# Reading a nanobody interface on a Pseudomonas OmpA family protein

The target, an OmpA family protein from Pseudomonas (possibly a single domain of it): MKFDFDKSNVKSQYMPDINNVADFMKQYPSTTTTVAGYTDSVGTDAYNLKLSQRRADAVRAALVNQGVASNRVDAVGHGKANPVATNATAEGRALNRRVEATVQAEAK

The starting binder, a nanobody of 113 residues: DVQLVESGGGLVQPGGSLRLSCAASESILKKYLMAWYRQGPGEQRELVAVISDVGPTRYADSVKGRFTISRDNAKNMVYLLMSNLRPEDTAVYYCNRIFADPWGQGTQVTVSS

Structure prediction before any mutation:
Amino acid sequence: MKFDFDKSNVKSQYMPDINNVADFMKQYPSTTTTVAGYTDSVGTDAYNLKLSQRRADAVRAALVNQGVASNRVDAVGHGKANPVATNATAEGRALNRRVEATVQAEAK
Amino acid sequence: DVQLVESGGGLVQPGGSLRLSCAASESILKKYLMAWYRQGPGEQRELVAVISDVGPTRYADSVKGRFTISRDNAKNMVYLLMSNLRPEDTAVYYCNRIFADPWGQGTQVTVSS
């Protein structure tokens, strides 16, 4: 899930995926999700930790608004850590401005 | 950098079957919801099927009973078995983690009489 520079709003194009994950988690009540927020390398470490946390919180809030219990979603900002593309180009920085989500299911 | 490669598409008659394959790295398959999406001509990309790392699945209503998503963790593969195909199933099919960007090139499925 990508974000515009210095933005933390969930774009409307991702709302179908939000709804699908929420429905999956409601169908399987033992599942949890970890939402990890990231930035590109522009700005201070402290600023980017806050921005990435806001991105993760926005995705968490969207899931909770679709009926997922809040204690089943963990949202963590990682700032500029773990780039997926080079920060040397605008295209690479756009790819780094993202949220990633994992969904854990308990094997029973 | 995480990469996903879709394959197995083609031209098929209505009522036919295809098996799509998604090759992924081990780190993708272990902890993520994996999904097949499709995008038909002039349409938005839609989710078709979802599979968790331990087996639970979910399907779009339009494909329930006809499509089966599966995974082979030993081979780092996700599959979509499509049966009883219809012209409206014509699309480019993509495999990805839920919420992930970027997308691969996809694999074209064409259902034509």

The site spans a helical stretch of the target from Y14 to Q27, the neighboring Y28, a strand from E100 to Q104, and residues near both ends of the chain. The nanobody meets it with all three CDR loops and part of its framework. Numbering runs sequentially along each chain and follows no antibody scheme.

Nothing here was tested at the bench: the structures and all changes in binding are a model's predictions. Each round makes one replacement in the current lead, the best design up to that point.

## The CDR3 and CDR2 contacts

Round 1 makes the replacement D101I in the binder's CDR3, where the aspartate rests against the target's K2 and hydrogen-bonds to Y14. Predicted affinity decreases. Isoleucine still touches K2, but the bond to Y14 is gone, as are binder Y32's contact with target A101 and binder V50's with target F24. A hydrocarbon side chain probably cannot stand in for a carboxylate beside a lysine and a tyrosine hydroxyl.

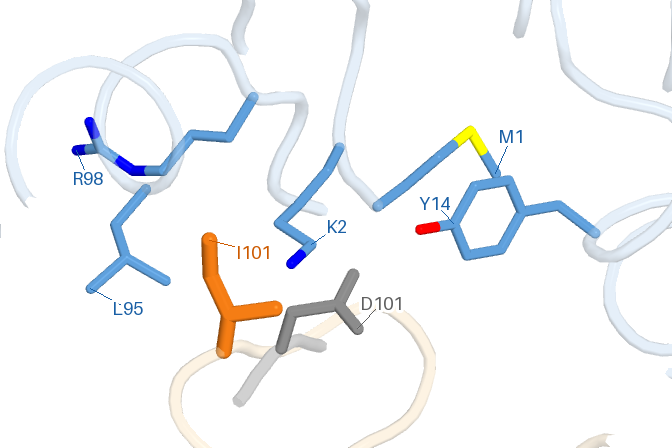
D101I near the target's M1, K2 and Y14, with the old side chain in gray, the new one in orange and target residues in blue. These views use one predicted model apiece and draw its polar contacts as dashes; some don't hold up in repeat predictions, and the text doesn't count them.

Round 2 tries S52G in CDR2, at a serine that lies against the target's F24. The variant is expected to be a weaker binder, and the model cannot place it reliably. Glycine removes the side chain and frees the backbone, which may loosen the loop over F24.

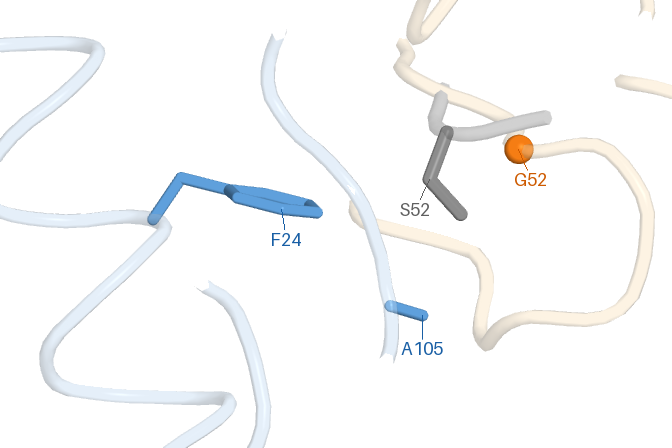
S52G with the target's F24 and A105.

Further along CDR2, round 3 brings R58F. The arginine lies across the target's D23 and F24, forming a salt bridge with D23 and a hydrogen bond to Q27. The modelled interface deteriorates sharply, and no dependable binding mode emerges. Phenylalanine offers neither charge nor a hydrogen-bonding group, so it likely leaves D23 and Q27 without a suitable partner.

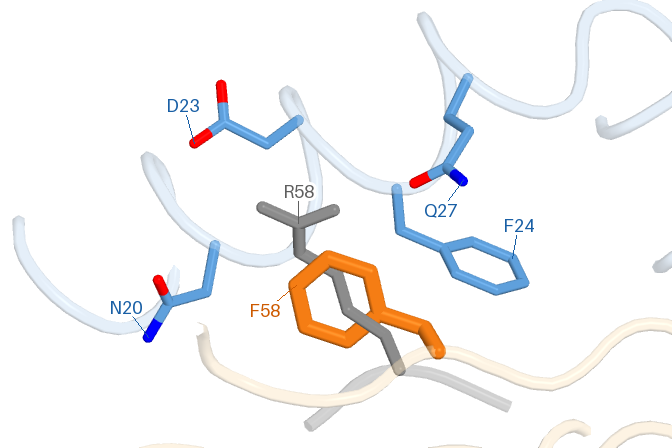
R58F among the target's N20, D23, F24 and Q27.

Round 4 returns to CDR3 with F99Y. This phenylalanine nestles among the target's M1, D17, I18, V21 and A101, while its backbone hydrogen-bonds to that of M1. The replacement is predicted to be strongly deleterious, leaving the complex's arrangement uncertain. Tyrosine adds only a hydroxyl, but a mostly nonpolar pocket may have neither room nor a partner for it.

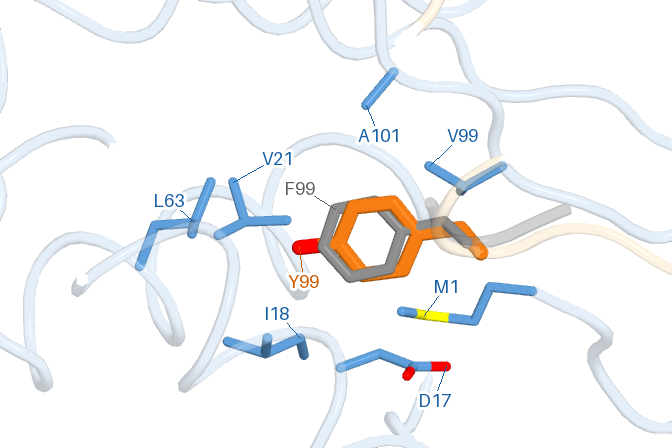
F99Y with target residues including M1, I18, V21, L63 and A101.

In round 5, F99L puts leucine in place of the same ring, in the pocket around the target's M1, I18 and V21. Predicted affinity increases, and this design becomes the current lead. Leucine gives up target A101 but keeps the other contacts, including the bond to M1, and adds a backbone hydrogen bond to D17. A smaller, still hydrophobic side chain may let the loop settle more comfortably against the helix.

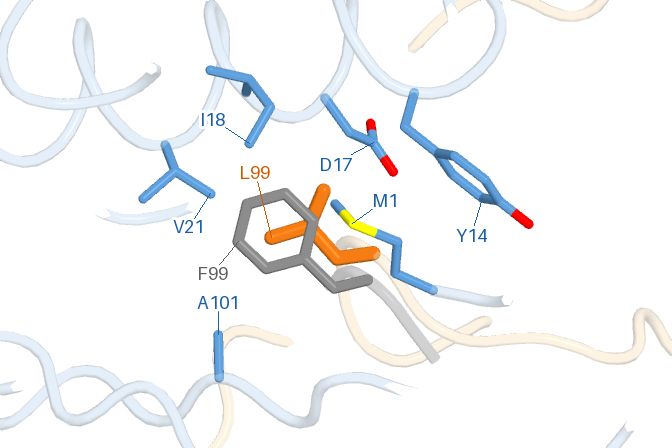
F99L surrounded by the target's M1, D17, I18, V21 and A101.

Round 6 tests T57V in CDR2, where the threonine makes a backbone hydrogen bond to the target's Y28. The replacement is predicted to be neutral, so the lead keeps threonine. Valine has nearly the same shape and makes the same bond, suggesting that the hydroxyl contributes little.

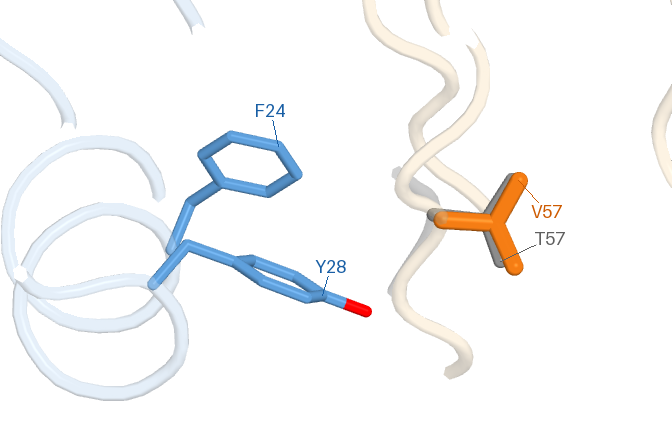
T57V beside the target's F24 and Y28.

Round 7 is L99T, replacing the CDR3 leucine that touches the target's M1, D17, I18 and V21. It is predicted to diminish binding greatly, and the model settles on no trustworthy complex. Threonine is shorter and more polar, so it probably underfills the pocket while bringing a hydroxyl into oily surroundings.

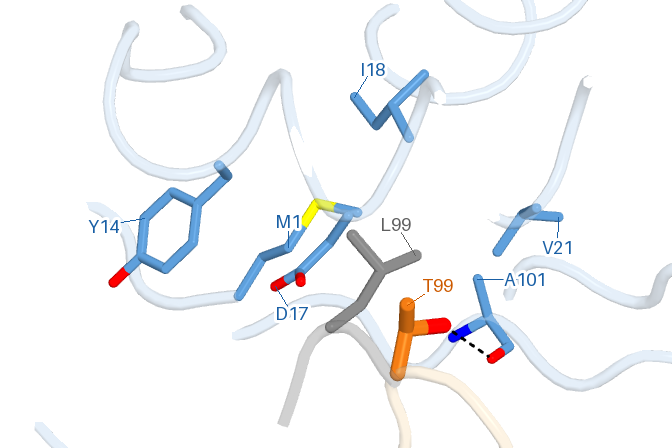
L99T with the target's M1, D17, I18 and V21.

## The target's strand and helix

Round 8 moves to CDR1 with K31P. The lysine touches the target's T102, and its backbone hydrogen-bonds to the backbone of V103. The modelled interface improves, making this the current lead, with F99L carried along. Proline preserves both interactions, although binder S52 loses contact with target F24. Since it makes no new contact itself, the gain may come from its ring holding CDR1 in a shape suited to the strand.

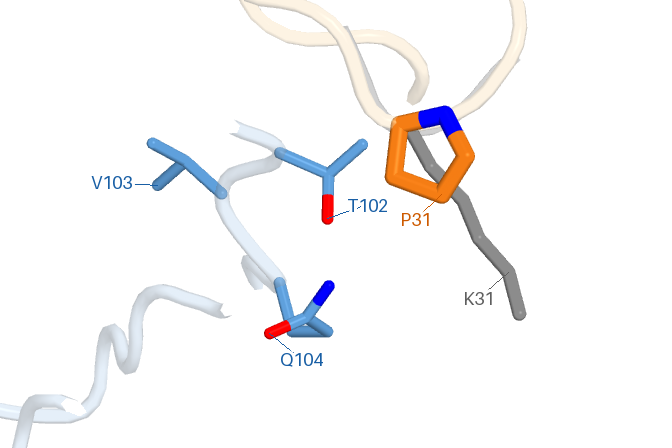
K31P alongside the target's T102, V103 and Q104.

Round 9 introduces I98E in CDR3, at an isoleucine that leans on D17 and V21 of the target helix. Predicted affinity decreases steeply, and the binder's position becomes uncertain. Glutamate would put a negative charge next to D17 and take a nonpolar partner away from V21, and both are plausible costs.

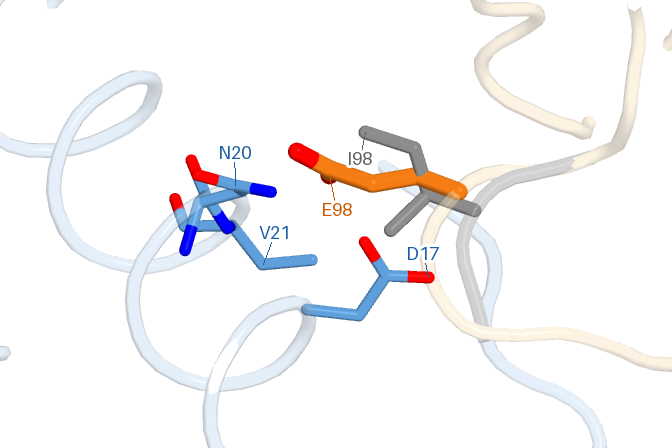
I98E, with the variant laid onto the earlier design's pose, near the target's D17, N20 and V21.

Round 10 tries R58Y. In the current lead, this CDR2 arginine touches the target's D23, F24 and Q27 and hydrogen-bonds to Q27, though the starting salt bridge is absent. The variant is expected to be a far weaker binder, with no reliable docking arrangement. Tyrosine can donate a hydrogen bond, but like phenylalanine it is rigid and uncharged, apparently a poor match for this spot.

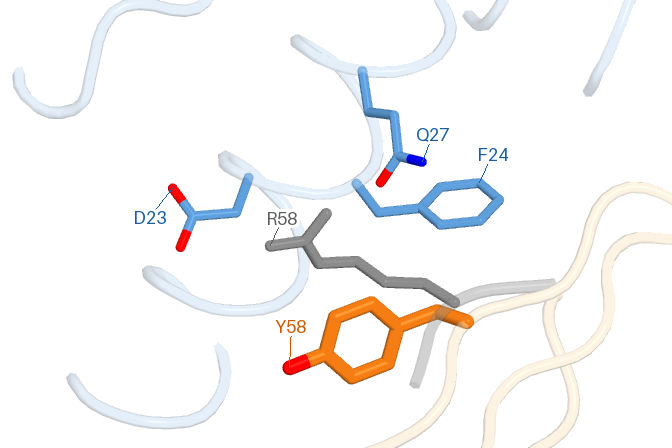
R58Y facing the target's D23, F24 and Q27.

Round 11 makes T57N, at the CDR2 residue whose backbone bonds to the target's Y28. The modelled interface deteriorates badly. The binder shifts, and asparagine keeps no consistent contact with the target. Binder P31 loses target T102 and V103, and binder R58 loses target D23, while binder L99 picks up target A101. Because valine is tolerated, losing the hydroxyl is an unlikely cause; asparagine may instead favor a different loop shape.

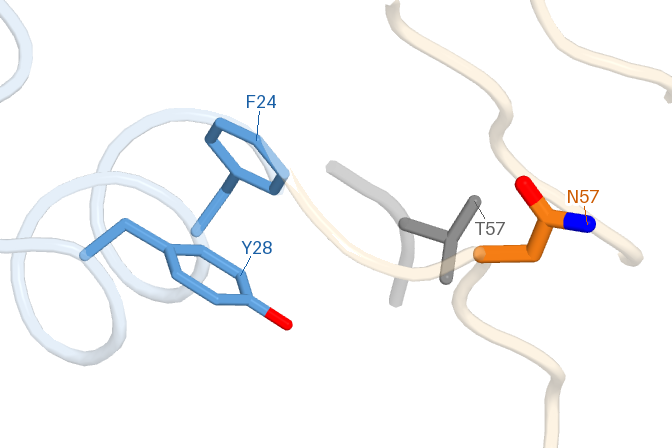
T57N near the target's F24 and Y28.

Round 12 swaps one positive residue for another with R58K, where the binder's arginine spans the target's D23, F24 and Q27. The replacement is predicted to be deleterious. Lysine keeps those contacts and the hydrogen bond to Q27, and binder S52 regains target F24, so the contacts do not explain the decline. Arginine's broad, flat guanidinium group may simply cover this surface better.

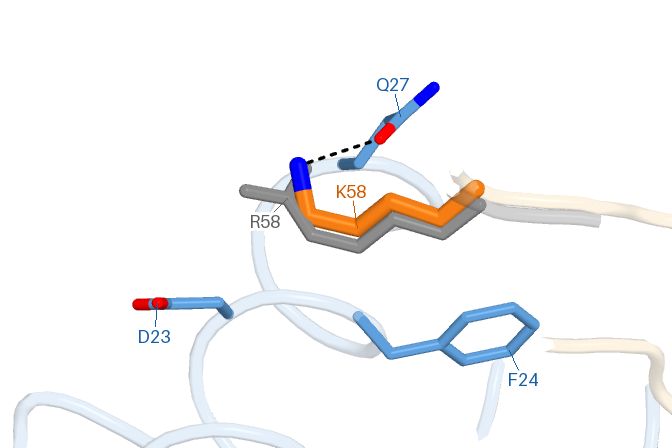
R58K with the target's D23, F24 and Q27.

Round 13 revisits the binder's backbone link to target Y28 with T57M. Predicted affinity is essentially unchanged, and threonine stays. Methionine keeps that hydrogen bond, as valine does. The position seems to accept quite different side chains, provided the backbone stays in place.

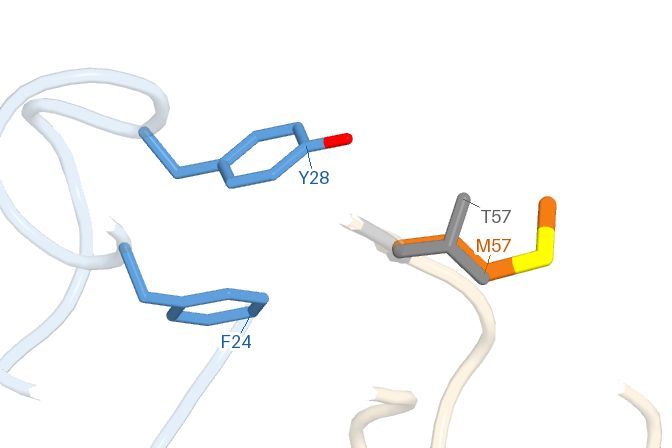
T57M next to the target's F24 and Y28.

## Where CDR1 and CDR3 meet the target

Round 14 tests P31Y, at the CDR1 proline that touches the target's T102 and bonds to the backbone of V103. It is predicted to diminish binding. Tyrosine retains both interactions. Elsewhere, binder S52 regains target F24, binder R58 forms a salt bridge with target D23 while packing less against Q27, and binder D101 adds a backbone hydrogen bond to target K2. These gains do not account for the result, which may reflect the loss of proline's rigidity.

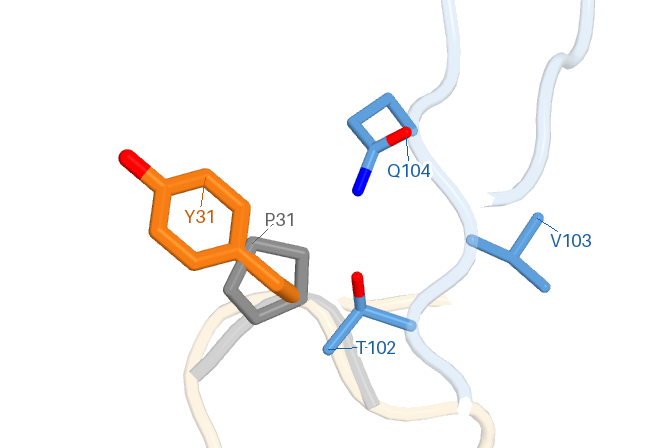
P31Y against the target's T102, V103 and Q104.

Round 15 replaces the same proline, beside the target's T102 and V103, with valine: P31V. Predicted affinity decreases by a wide margin. Valine touches T102 but loses the backbone bond to V103. As with tyrosine, binder S52 regains target F24, and binder R58 trades packing against target Q27 for a salt bridge with D23. The missing backbone bond probably explains why valine fares worse than tyrosine.

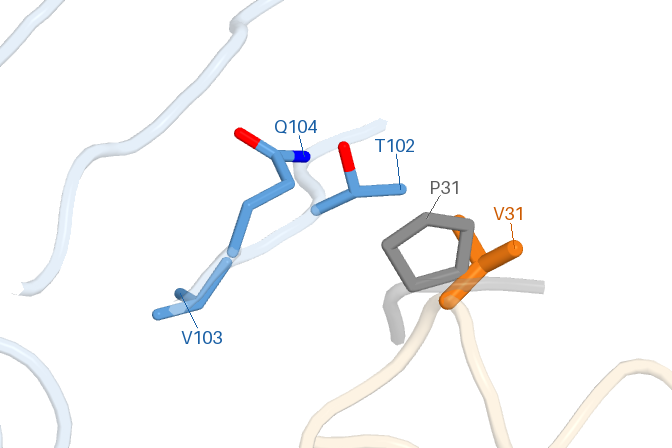
P31V with target residues T102, V103 and Q104.

Round 16 brings L99R to CDR3, where leucine sits among the target's M1, D17, I18 and V21. The variant is expected to be a much weaker binder, and the model finds no convincing placement for it. Although D17 is nearby, burying a long, charged side chain in this largely hydrophobic pocket is likely to be costly.

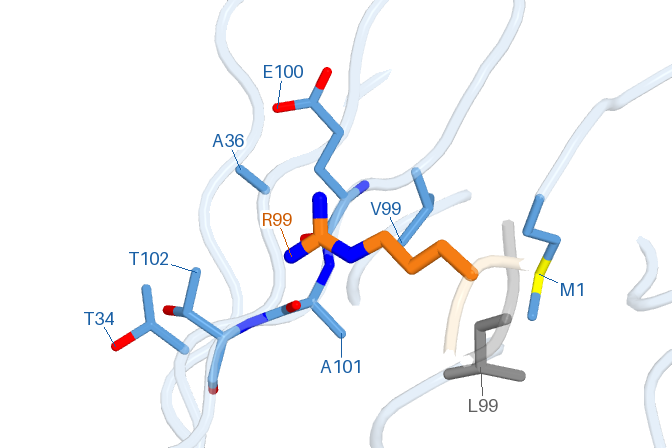
L99R, with the variant laid onto the earlier design's pose, near the target's M1, T34, A36, V99 and A101.

Round 17 tries P31S, again at the CDR1 contact with the target's T102 and V103. The modelled interface deteriorates. Serine keeps both the contact and the backbone bond, so lost interactions are not the explanation. A small, flexible residue falling short, like a large one before it, supports the inference that proline helps by restraining the loop.

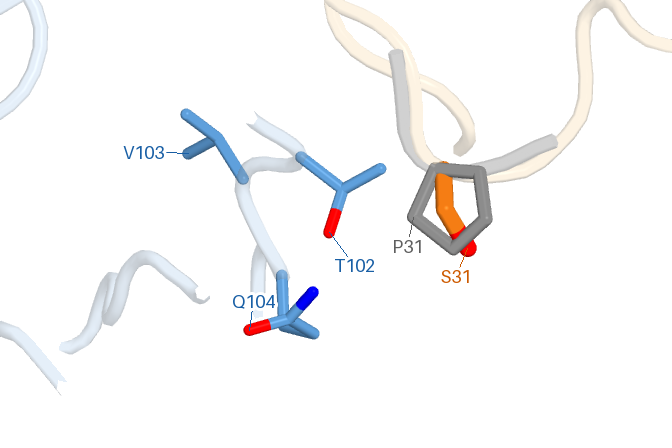
P31S beside the target's T102, V103 and Q104.

Round 18 makes D101P in CDR3. In the current lead, this aspartate touches the target's K2 and Y14, with a salt bridge to the first and a hydrogen bond to the second. The replacement is predicted to be highly deleterious. Proline loses both partners and touches target E100 instead. The binder's Y37, R58 and L99 also lose packing against the target's D17, Q27 and M1, respectively. Besides removing the carboxylate, proline probably bends CDR3 in a way that disturbs the wider interface.

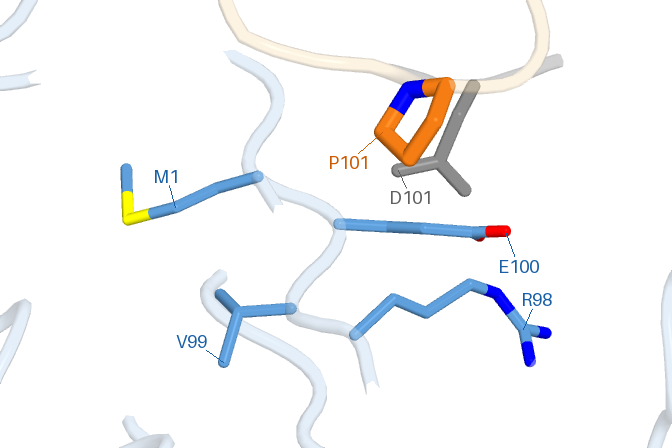
D101P, with the old binder laid onto the new pose, near the target's M1, R98, V99 and E100.

## What this target wants from a binder

The best design overall is the lead from round 8, carrying K31P + F99L. It is expected to be a much stronger binder than the starting nanobody, and its interface is modelled with confidence.

Its sequence: DVQLVESGGGLVQPGGSLRLSCAASESILKPYLMAWYRQGPGEQRELVAVISDVGPTRYADSVKGRFTISRDNAKNMVYLLMSNLRPEDTAVYYCNRILADPWGQGTQVTVSS

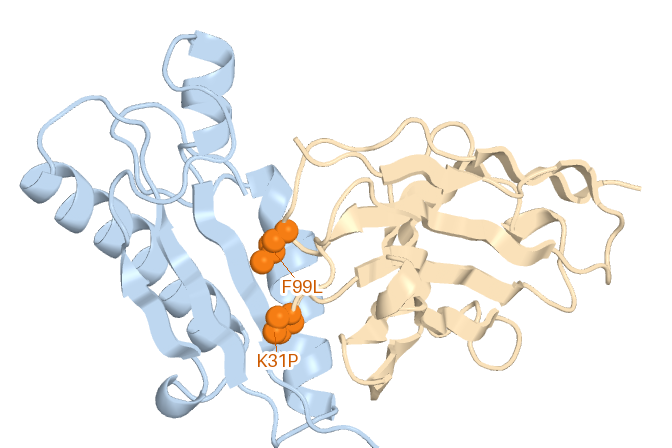
The whole final complex, with the target in pale blue, the binder in pale orange and the side chains that differ from the start as orange spheres.

In CDR3, the predictions favor a medium-sized hydrophobic residue at binder position 99, facing the target's M1, I18 and V21. Leucine does best, phenylalanine is workable, and tyrosine, threonine and arginine fare very poorly. They also favor nonpolar isoleucine over glutamate at binder position 98, beside target D17 and V21, and aspartate at binder position 101 to engage target K2 and Y14.

In CDR2, the model prefers arginine at position 58, across the target's D23, F24 and Q27. Lysine falls short there, and the aromatics tried are much worse. Position 57 reaches target Y28 through its backbone and accepts threonine, valine or methionine, but not asparagine. Serine is preferred to glycine at position 52.

In CDR1, the predictions favor proline at position 31, with the backbone bond to target V103 intact. Other contacts, such as binder L33 and V50 against target F24 and binder Y37 against target D17, belong to the interface but were never varied.

Overall, the modelled target favors snug hydrophobic packing, matched polar partners around it and well-placed loop backbones. The changes to avoid are those that put charge or polarity into the pocket, strip the charge from binder positions 58 or 101, or disrupt the backbone hydrogen bonds.